The surface this binder covers combines a helix, a neighbouring loop and the start of another helix on a two-component system response regulator from an Elusimicrobiota bacterium. All structures and binding outcomes here are computed, not measured.

Target sequence: MPVEVLIVEDDPEQARLIQGALGAIGWRCHVAATAADARDQAVGLHPPLVITDIQLPDGNGFDLCRELKGNPALQGIRVIMVTGTYQKDEDRLRAQALGADAYLLKPFHIAELIQIARRLVGA

Starting binder, a 67-residue miniprotein: SREELLDFLRAIIQYFRSFFERAVRRFRRERREGGDPEAVEREFRDDLRRYLDIFLDSLEFLRSLAQ

Modelled complex:
Amino acid sequence: MPVEVLIVEDDPEQARLIQGALGAIGWRCHVAATAADARDQAVGLHPPLVITDIQLPDGNGFDLCRELKGNPALQGIRVIMVTGTYQKDEDRLRAQALGADAYLLKPFHIAELIQIARRLVGA
Amino acid sequence: SREELLDFLRAIIQYFRSFFERAVRRFRRERREGGDPEAVEREFRDDLRRYLDIFLDSLEFLRSLAQ
Repeated sequence: MPVEVLIVEDDPEQARLIQGALGAIGWRCHVAATAADARDQAVGLHPPLVITDIQLPDGNGFDLCRELKGNPALQGIRVIMVTGTYQKDEDRLRAQALGADAYLLKPFHIAELIQIARRLVGA
Repeated sequence: SREELLDFLRAIIQYFRSFFERAVRRFRRERREGGDPEAVEREFRDDLRRYLDIFLDSLEFLRSLAQ
């Protein structure tokens, strides 16, 4: 069965980039353009992996990460947080404190994203 | 499929275009604002080198899928 991934990204071209990378290794991707949609889809899908942008139109990825990690129905969920802007070490530490499993600065190497994703889901 | 490869190529191009454009705008702004010229140029070169390296790796990944 393919690994299911929830991509939380409001820019369709950036969502397609991640879909292309993970699709190439046989994984199935679902896209949510908002934090609200991401919460609904996470509960319905129980995805082993969520990849979320920090900046979302209806909130931020830090709050989303906290909510997903704190939901007992989603135990074991892995979260990669990505950002498209220059970020301080403070943001990385904040992501870690909220339970994020990885933090990536855009642009990222496709191979690095795949390597991290495989490691986190054990595939 | 070829349509999926073309969509992926388009996504790669648009993604990196935005980063190159931001780097140029940042460099021009910082030169105008009188920052340390050596540091401003070094930061710009580092950004361009990093973005280009990742862009070329993304194209190589795409090329490997087209076989």

From the binder's first helix, F8 lies against target L17, G20, A21 and I110, while Y15, F16 and F19 gather around target P107 in the loop. From its second helix, I54 follows that loop, D57 hydrogen-bonds to target H109, and F61 covers target A24, I110 and I114. Each step makes several swaps in the best design so far, so their individual effects can only be inferred. Residues belong to the binder unless labelled as the target's.

The first step gives the binder F8M/Y15F/F16W/F61W, and it is predicted to underperform the starting design. W61 adds target A21, but M8 keeps only target G20, and positions 15 and 16 both let go of target P107. Thinner coverage of that proline may outweigh the gain, and the swaps are dropped.

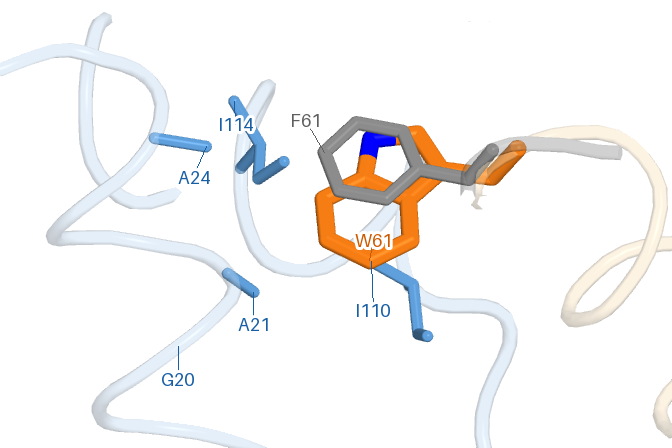
F61W beside target A21, A24, I110 and I114, with the old side chain gray, the new one orange and target residues blue. Here and below, any dashes link polar atoms that lie close in one sampled model; the text follows the consensus of the predictions, so the two can differ.

Next, F8W/R22N/I54E/L65I is examined. Predicted binding is greatly diminished, and the variant cannot be placed reliably on the target. I54 had rested on target P107, F108 and H109, where burying a charge could be costly, but there are no dependable new contacts to confirm this.

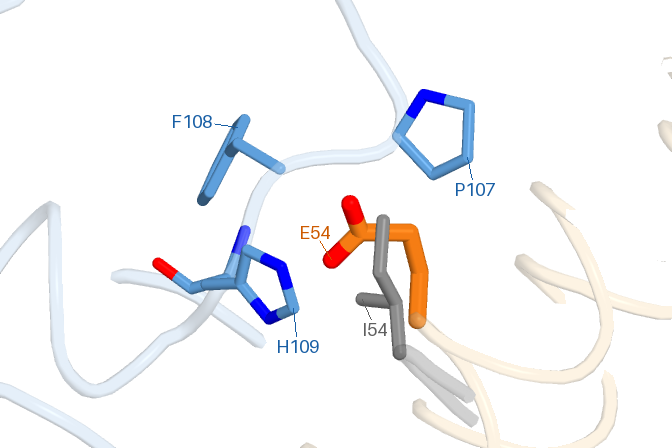
I54E with target P107, F108 and H109.

As far as modelled binding goes, F19Y/I54Q/S58W is detrimental. Y19 keeps the old contacts, Q54 hydrogen-bonds to the backbone of target P107, and W58 bonds to that of target F108 while reaching target L17 and A21. F8, however, loses target I110. The bulky tryptophan may crowd its neighbours; extra contacts alone do not make a better design.

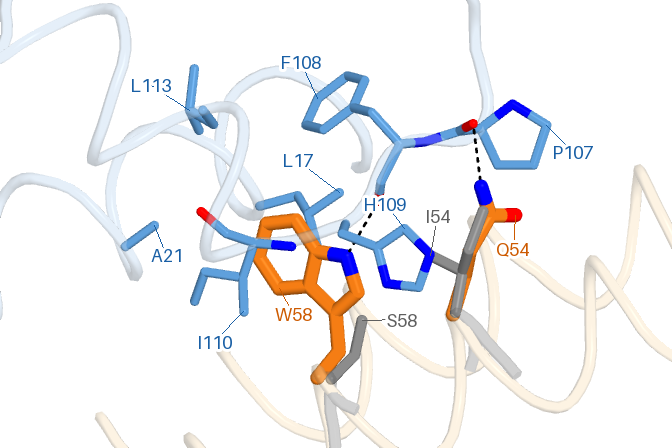
I54Q/S58W with target L17, A21 and P107 through I110.

Introduced into the starting binder, F8L/D53H/S58N improves the computed affinity. S58 only grazed target I110, whereas N58 packs against it and hydrogen-bonds to the backbone of both target F108 and I110. An amide can donate and accept hydrogen bonds, which suits exposed backbone and plausibly explains the gain. L8 touches only target G20, and H53 just brushes target H109. All three swaps are carried forward.

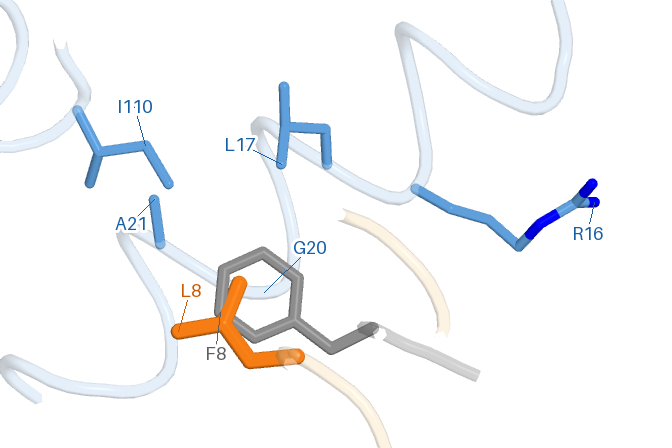
F8L with target L17, G20, A21 and I110.

Carrying Y15S/F19L/I54Y, the binder is expected to underperform the best design so far. S15 hydrogen-bonds to target Q14 but gives up the ring's packing on target L17 and P107. L19 loses target K106, and Y54 finds no new partners. A polar bond is probably poor compensation for the lost nonpolar surface.

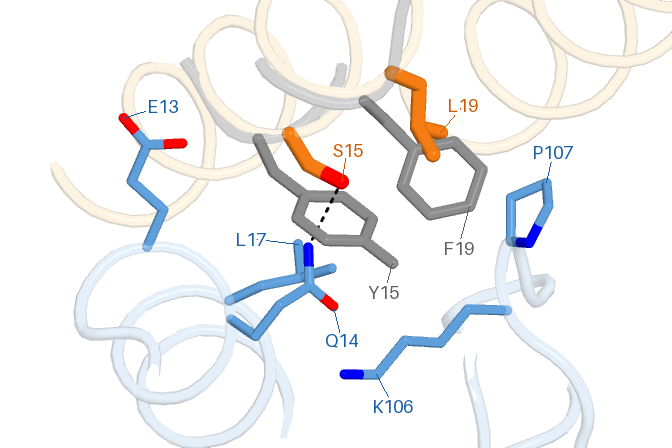
Y15S/F19L with target Q14, L17, K106 and P107.

Here Y15F/F19I/Y51F is examined, and predicted binding is essentially unaffected. F15 adds target F108, while I19 and F51 keep their predecessors' contacts. Neither tyrosine hydroxyl appears essential, but with no clear gain the swaps are not kept.

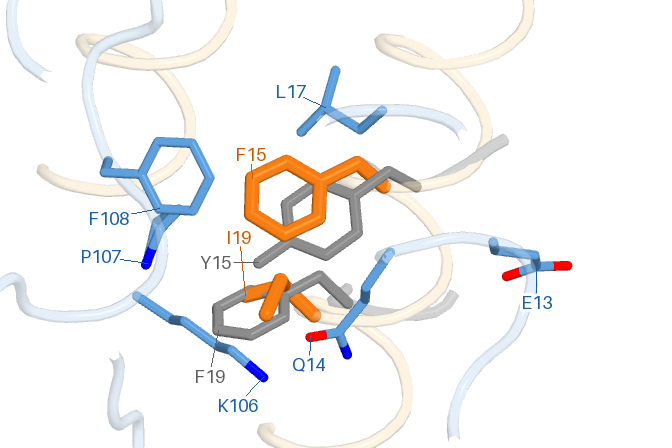
Y15F/F19I with target L17, K106, P107 and F108.

For computed binding, S18Y/D57H/N58M is strongly detrimental. Each swap removes hydrogen bonding: from S18 to target E13, from D57 to target H109, and from N58 to the target backbone. H57 and M58 still touch target H109 and I110 respectively, suggesting that packing cannot replace those polar links.

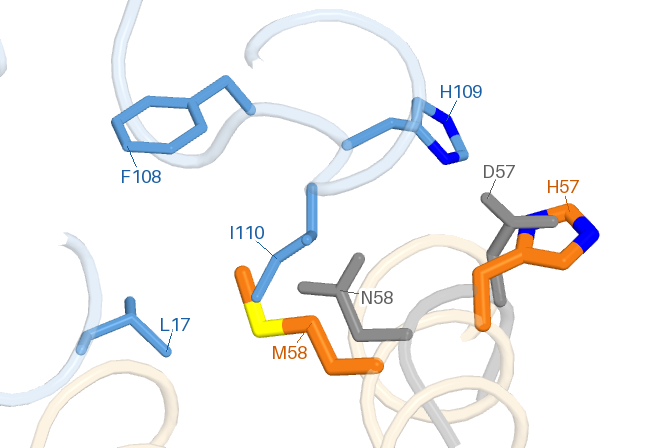
D57H/N58M with target F108, H109 and I110.

With L8V/I54L/D57S/F61Y introduced, the predicted affinity is compromised. V8 and Y61 keep the same partners, but L54 slips off target F108, and S57 no longer hydrogen-bonds to target H109. A looser hold on the loop is the likely cost.

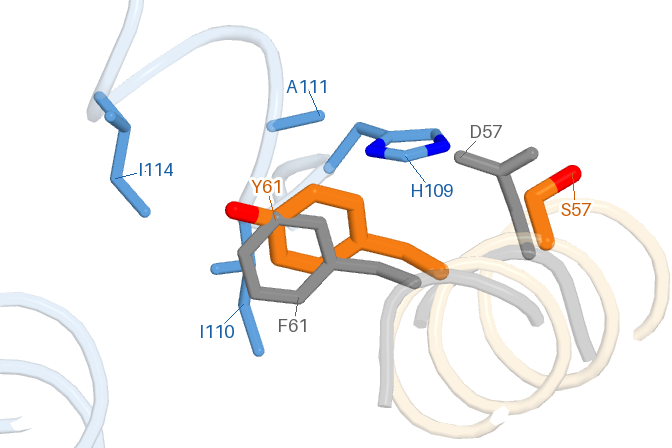
D57S/F61Y with target H109, I110, A111 and I114.

The binder carrying R50E/Y51I/N58F falls far below the best design so far in modelled binding. E50 and I51 make no lasting contact, where Y51 had leaned on target P107. F58 reaches target L17, but its ring cannot form asparagine's backbone bonds. Nearby, I54 and D57 lose packing on the target loop, as though the ring pushes them away.

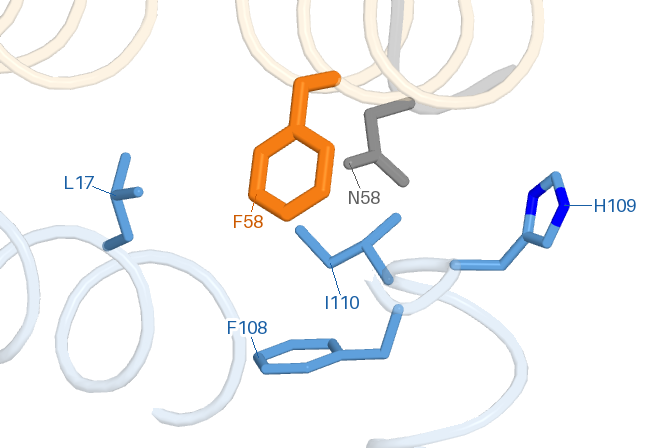
N58F with target L17, F108 and I110.

This step examines L8V/I12F/Y51I, which diminishes predicted binding. V8 still meets target G20, but F12 keeps only target L17 where I12 also reached target I110. I51 again loses target P107, suggesting that this position needs a ring's reach. Contacts gained elsewhere apparently do not compensate.

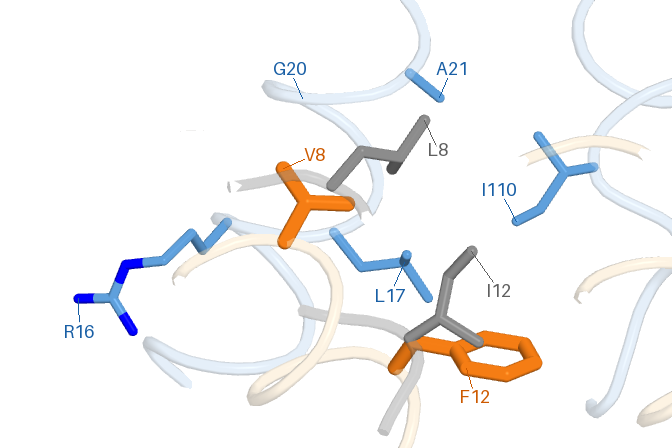
L8V/I12F with target L17, G20 and I110.

In terms of expected binding, F19Q/R26H/Y51F is beneficial. Q19 and F51 both stay on target P107, although Q19 gives up target K106. H26 settles against target Y86, where R26 had no stable partner. D47 also gains a hydrogen bond to target Y86, and R50 one to target T85. Spreading onto this second loop may explain the improvement, and this becomes the best design so far.

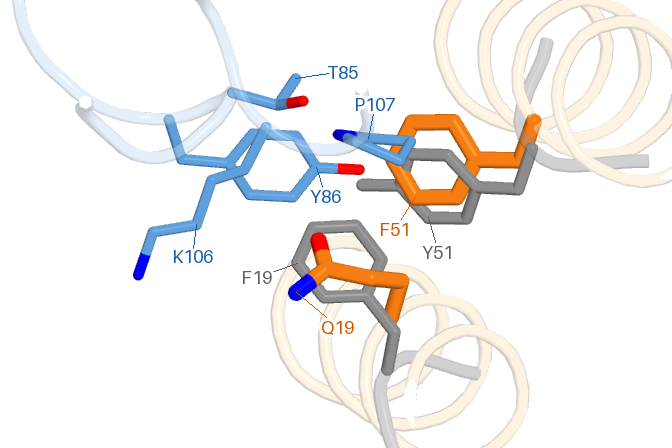
F19Q/Y51F with target T85, Y86, K106 and P107.

Introducing L8T/Q14K/Y15T/N58I severely compromises the computed affinity. No trustworthy bound arrangement emerges, so the new contacts are unknown. Removing both the ring at 15 and the amide at 58 plausibly deprives each binder helix of an anchor.

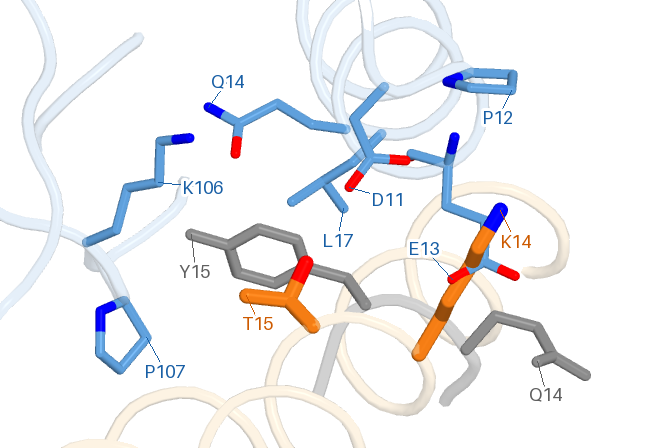
Q14K/Y15T, laid onto the earlier design's pose, with target E13, Q14, L17 and P107.

Bearing A11Y/I12Y/D57Q, the binder is predicted to underperform the best design so far by a wide margin. The swapped positions do not explain this: they keep their partners, and Q57 still hydrogen-bonds to target H109. Elsewhere, R17 loses a salt bridge to target E13, R50 its bond to target T85, and I54 its contact with target F108. The two large tyrosines may shift how the binder sits.

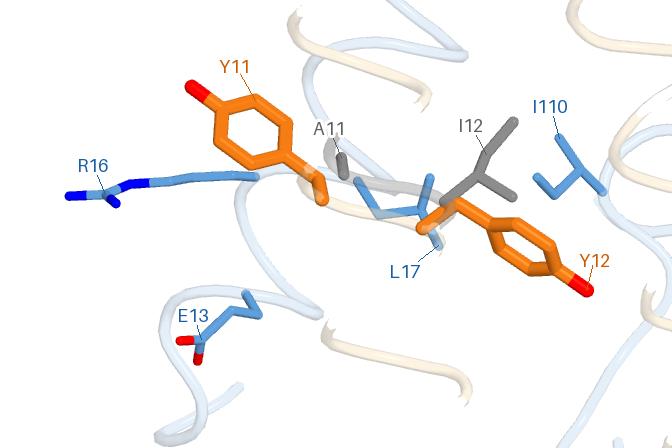
A11Y/I12Y with target E13, R16, L17 and I110.

Here Q14A/Y15F/F16H/E33A is examined, and modelled binding is enhanced. F15 retains the tyrosine's contacts and adds target K106 and F108, while R22 gains a hydrogen bond to the backbone of target G84. A14 and H16 stay on target E13 and P107 respectively, and A33 makes no stable contact. Y15F appeared earlier in a losing and a neutral step, so any benefit seems to depend on its neighbours. All four swaps are kept.

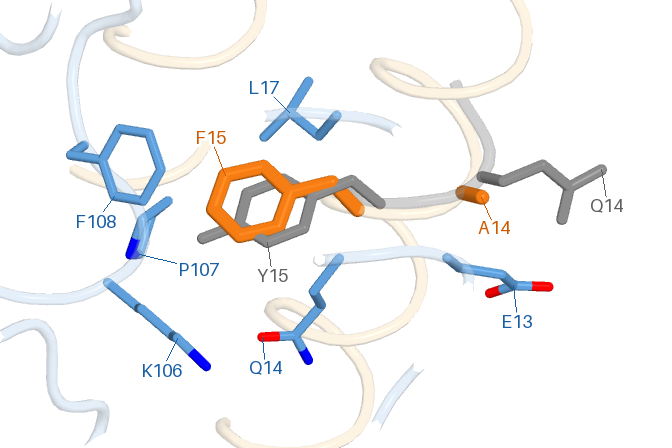
Q14A/Y15F with target E13, Q14, L17 and K106 through F108.

As far as predicted binding goes, R22H/F51Y/N58Q is highly detrimental. H22 touches target Y86 but forfeits arginine's bonds to the backbone of target G84 and K106. Q58, one carbon longer than asparagine, keeps the bond to target F108 and misses that to target I110. A new hydrogen bond from Y51 to target T85 apparently cannot offset these losses.

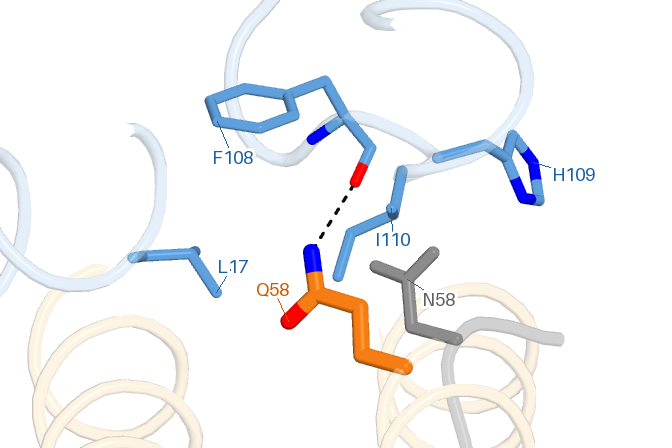
N58Q with target F108, H109 and I110.

Introduced into the binder, F15I/D47V/N58H lowers the expected affinity. I15 stays on the target helix but no longer reaches target K106, P107 or F108. V47 cannot hydrogen-bond to target Y86, and H58 bonds to the target backbone only at F108. Any of these losses could contribute.

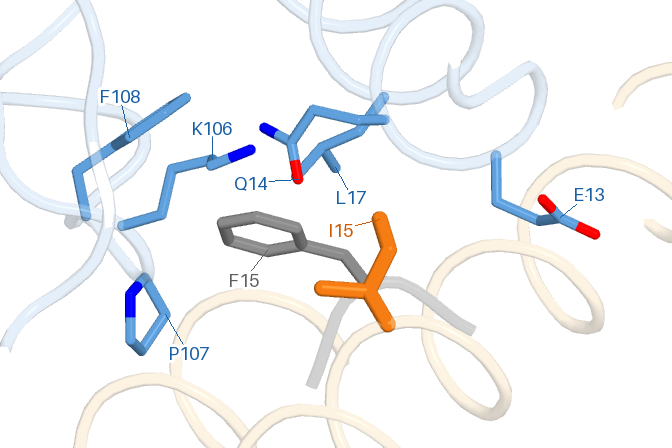
F15I with target E13, Q14, L17 and K106 through F108.

The best design overall carries F8L/Q14A/Y15F/F16H/F19Q/R26H/E33A/Y51F/D53H/S58N. Its interface is modelled with confidence, and it is predicted to bind far better than the start.

Final sequence: SREELLDLLRAIIAFHRSQFERAVRHFRRERRAGGDPEAVEREFRDDLRRFLHIFLDNLEFLRSLAQ

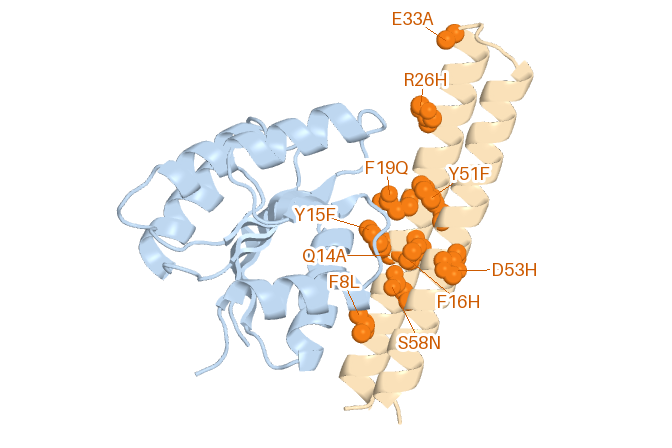
The whole final complex, with the target pale blue, the binder pale orange and side chains that differ from the start as orange spheres.

Against this target, the predictions favor a binder that holds the stretch from target K106 to I110 with both hydrogen bonds and nonpolar packing. Position 58 prefers asparagine, the only residue tried that is seen bonding to the backbone of both target F108 and I110. Beside it, aspartate at 57 pairs with target H109, and isoleucine at 54 lies along the loop. Aromatic rings suit position 15, bridging target L17 and P107, and position 51, also on target P107, while I12 and F61 cover target I110. At the edge, the polar side chains of R22, H26 and D47 extend the interface to target G84 and Y86.

The predictions disfavor combinations that replace N58, remove the ring at 15 or 51, put a polar or charged residue at 54, or crowd 11 and 12 with aromatics. Because the swaps came in groups, these are inferred preferences, best supported where a pattern recurs, as it does at position 58.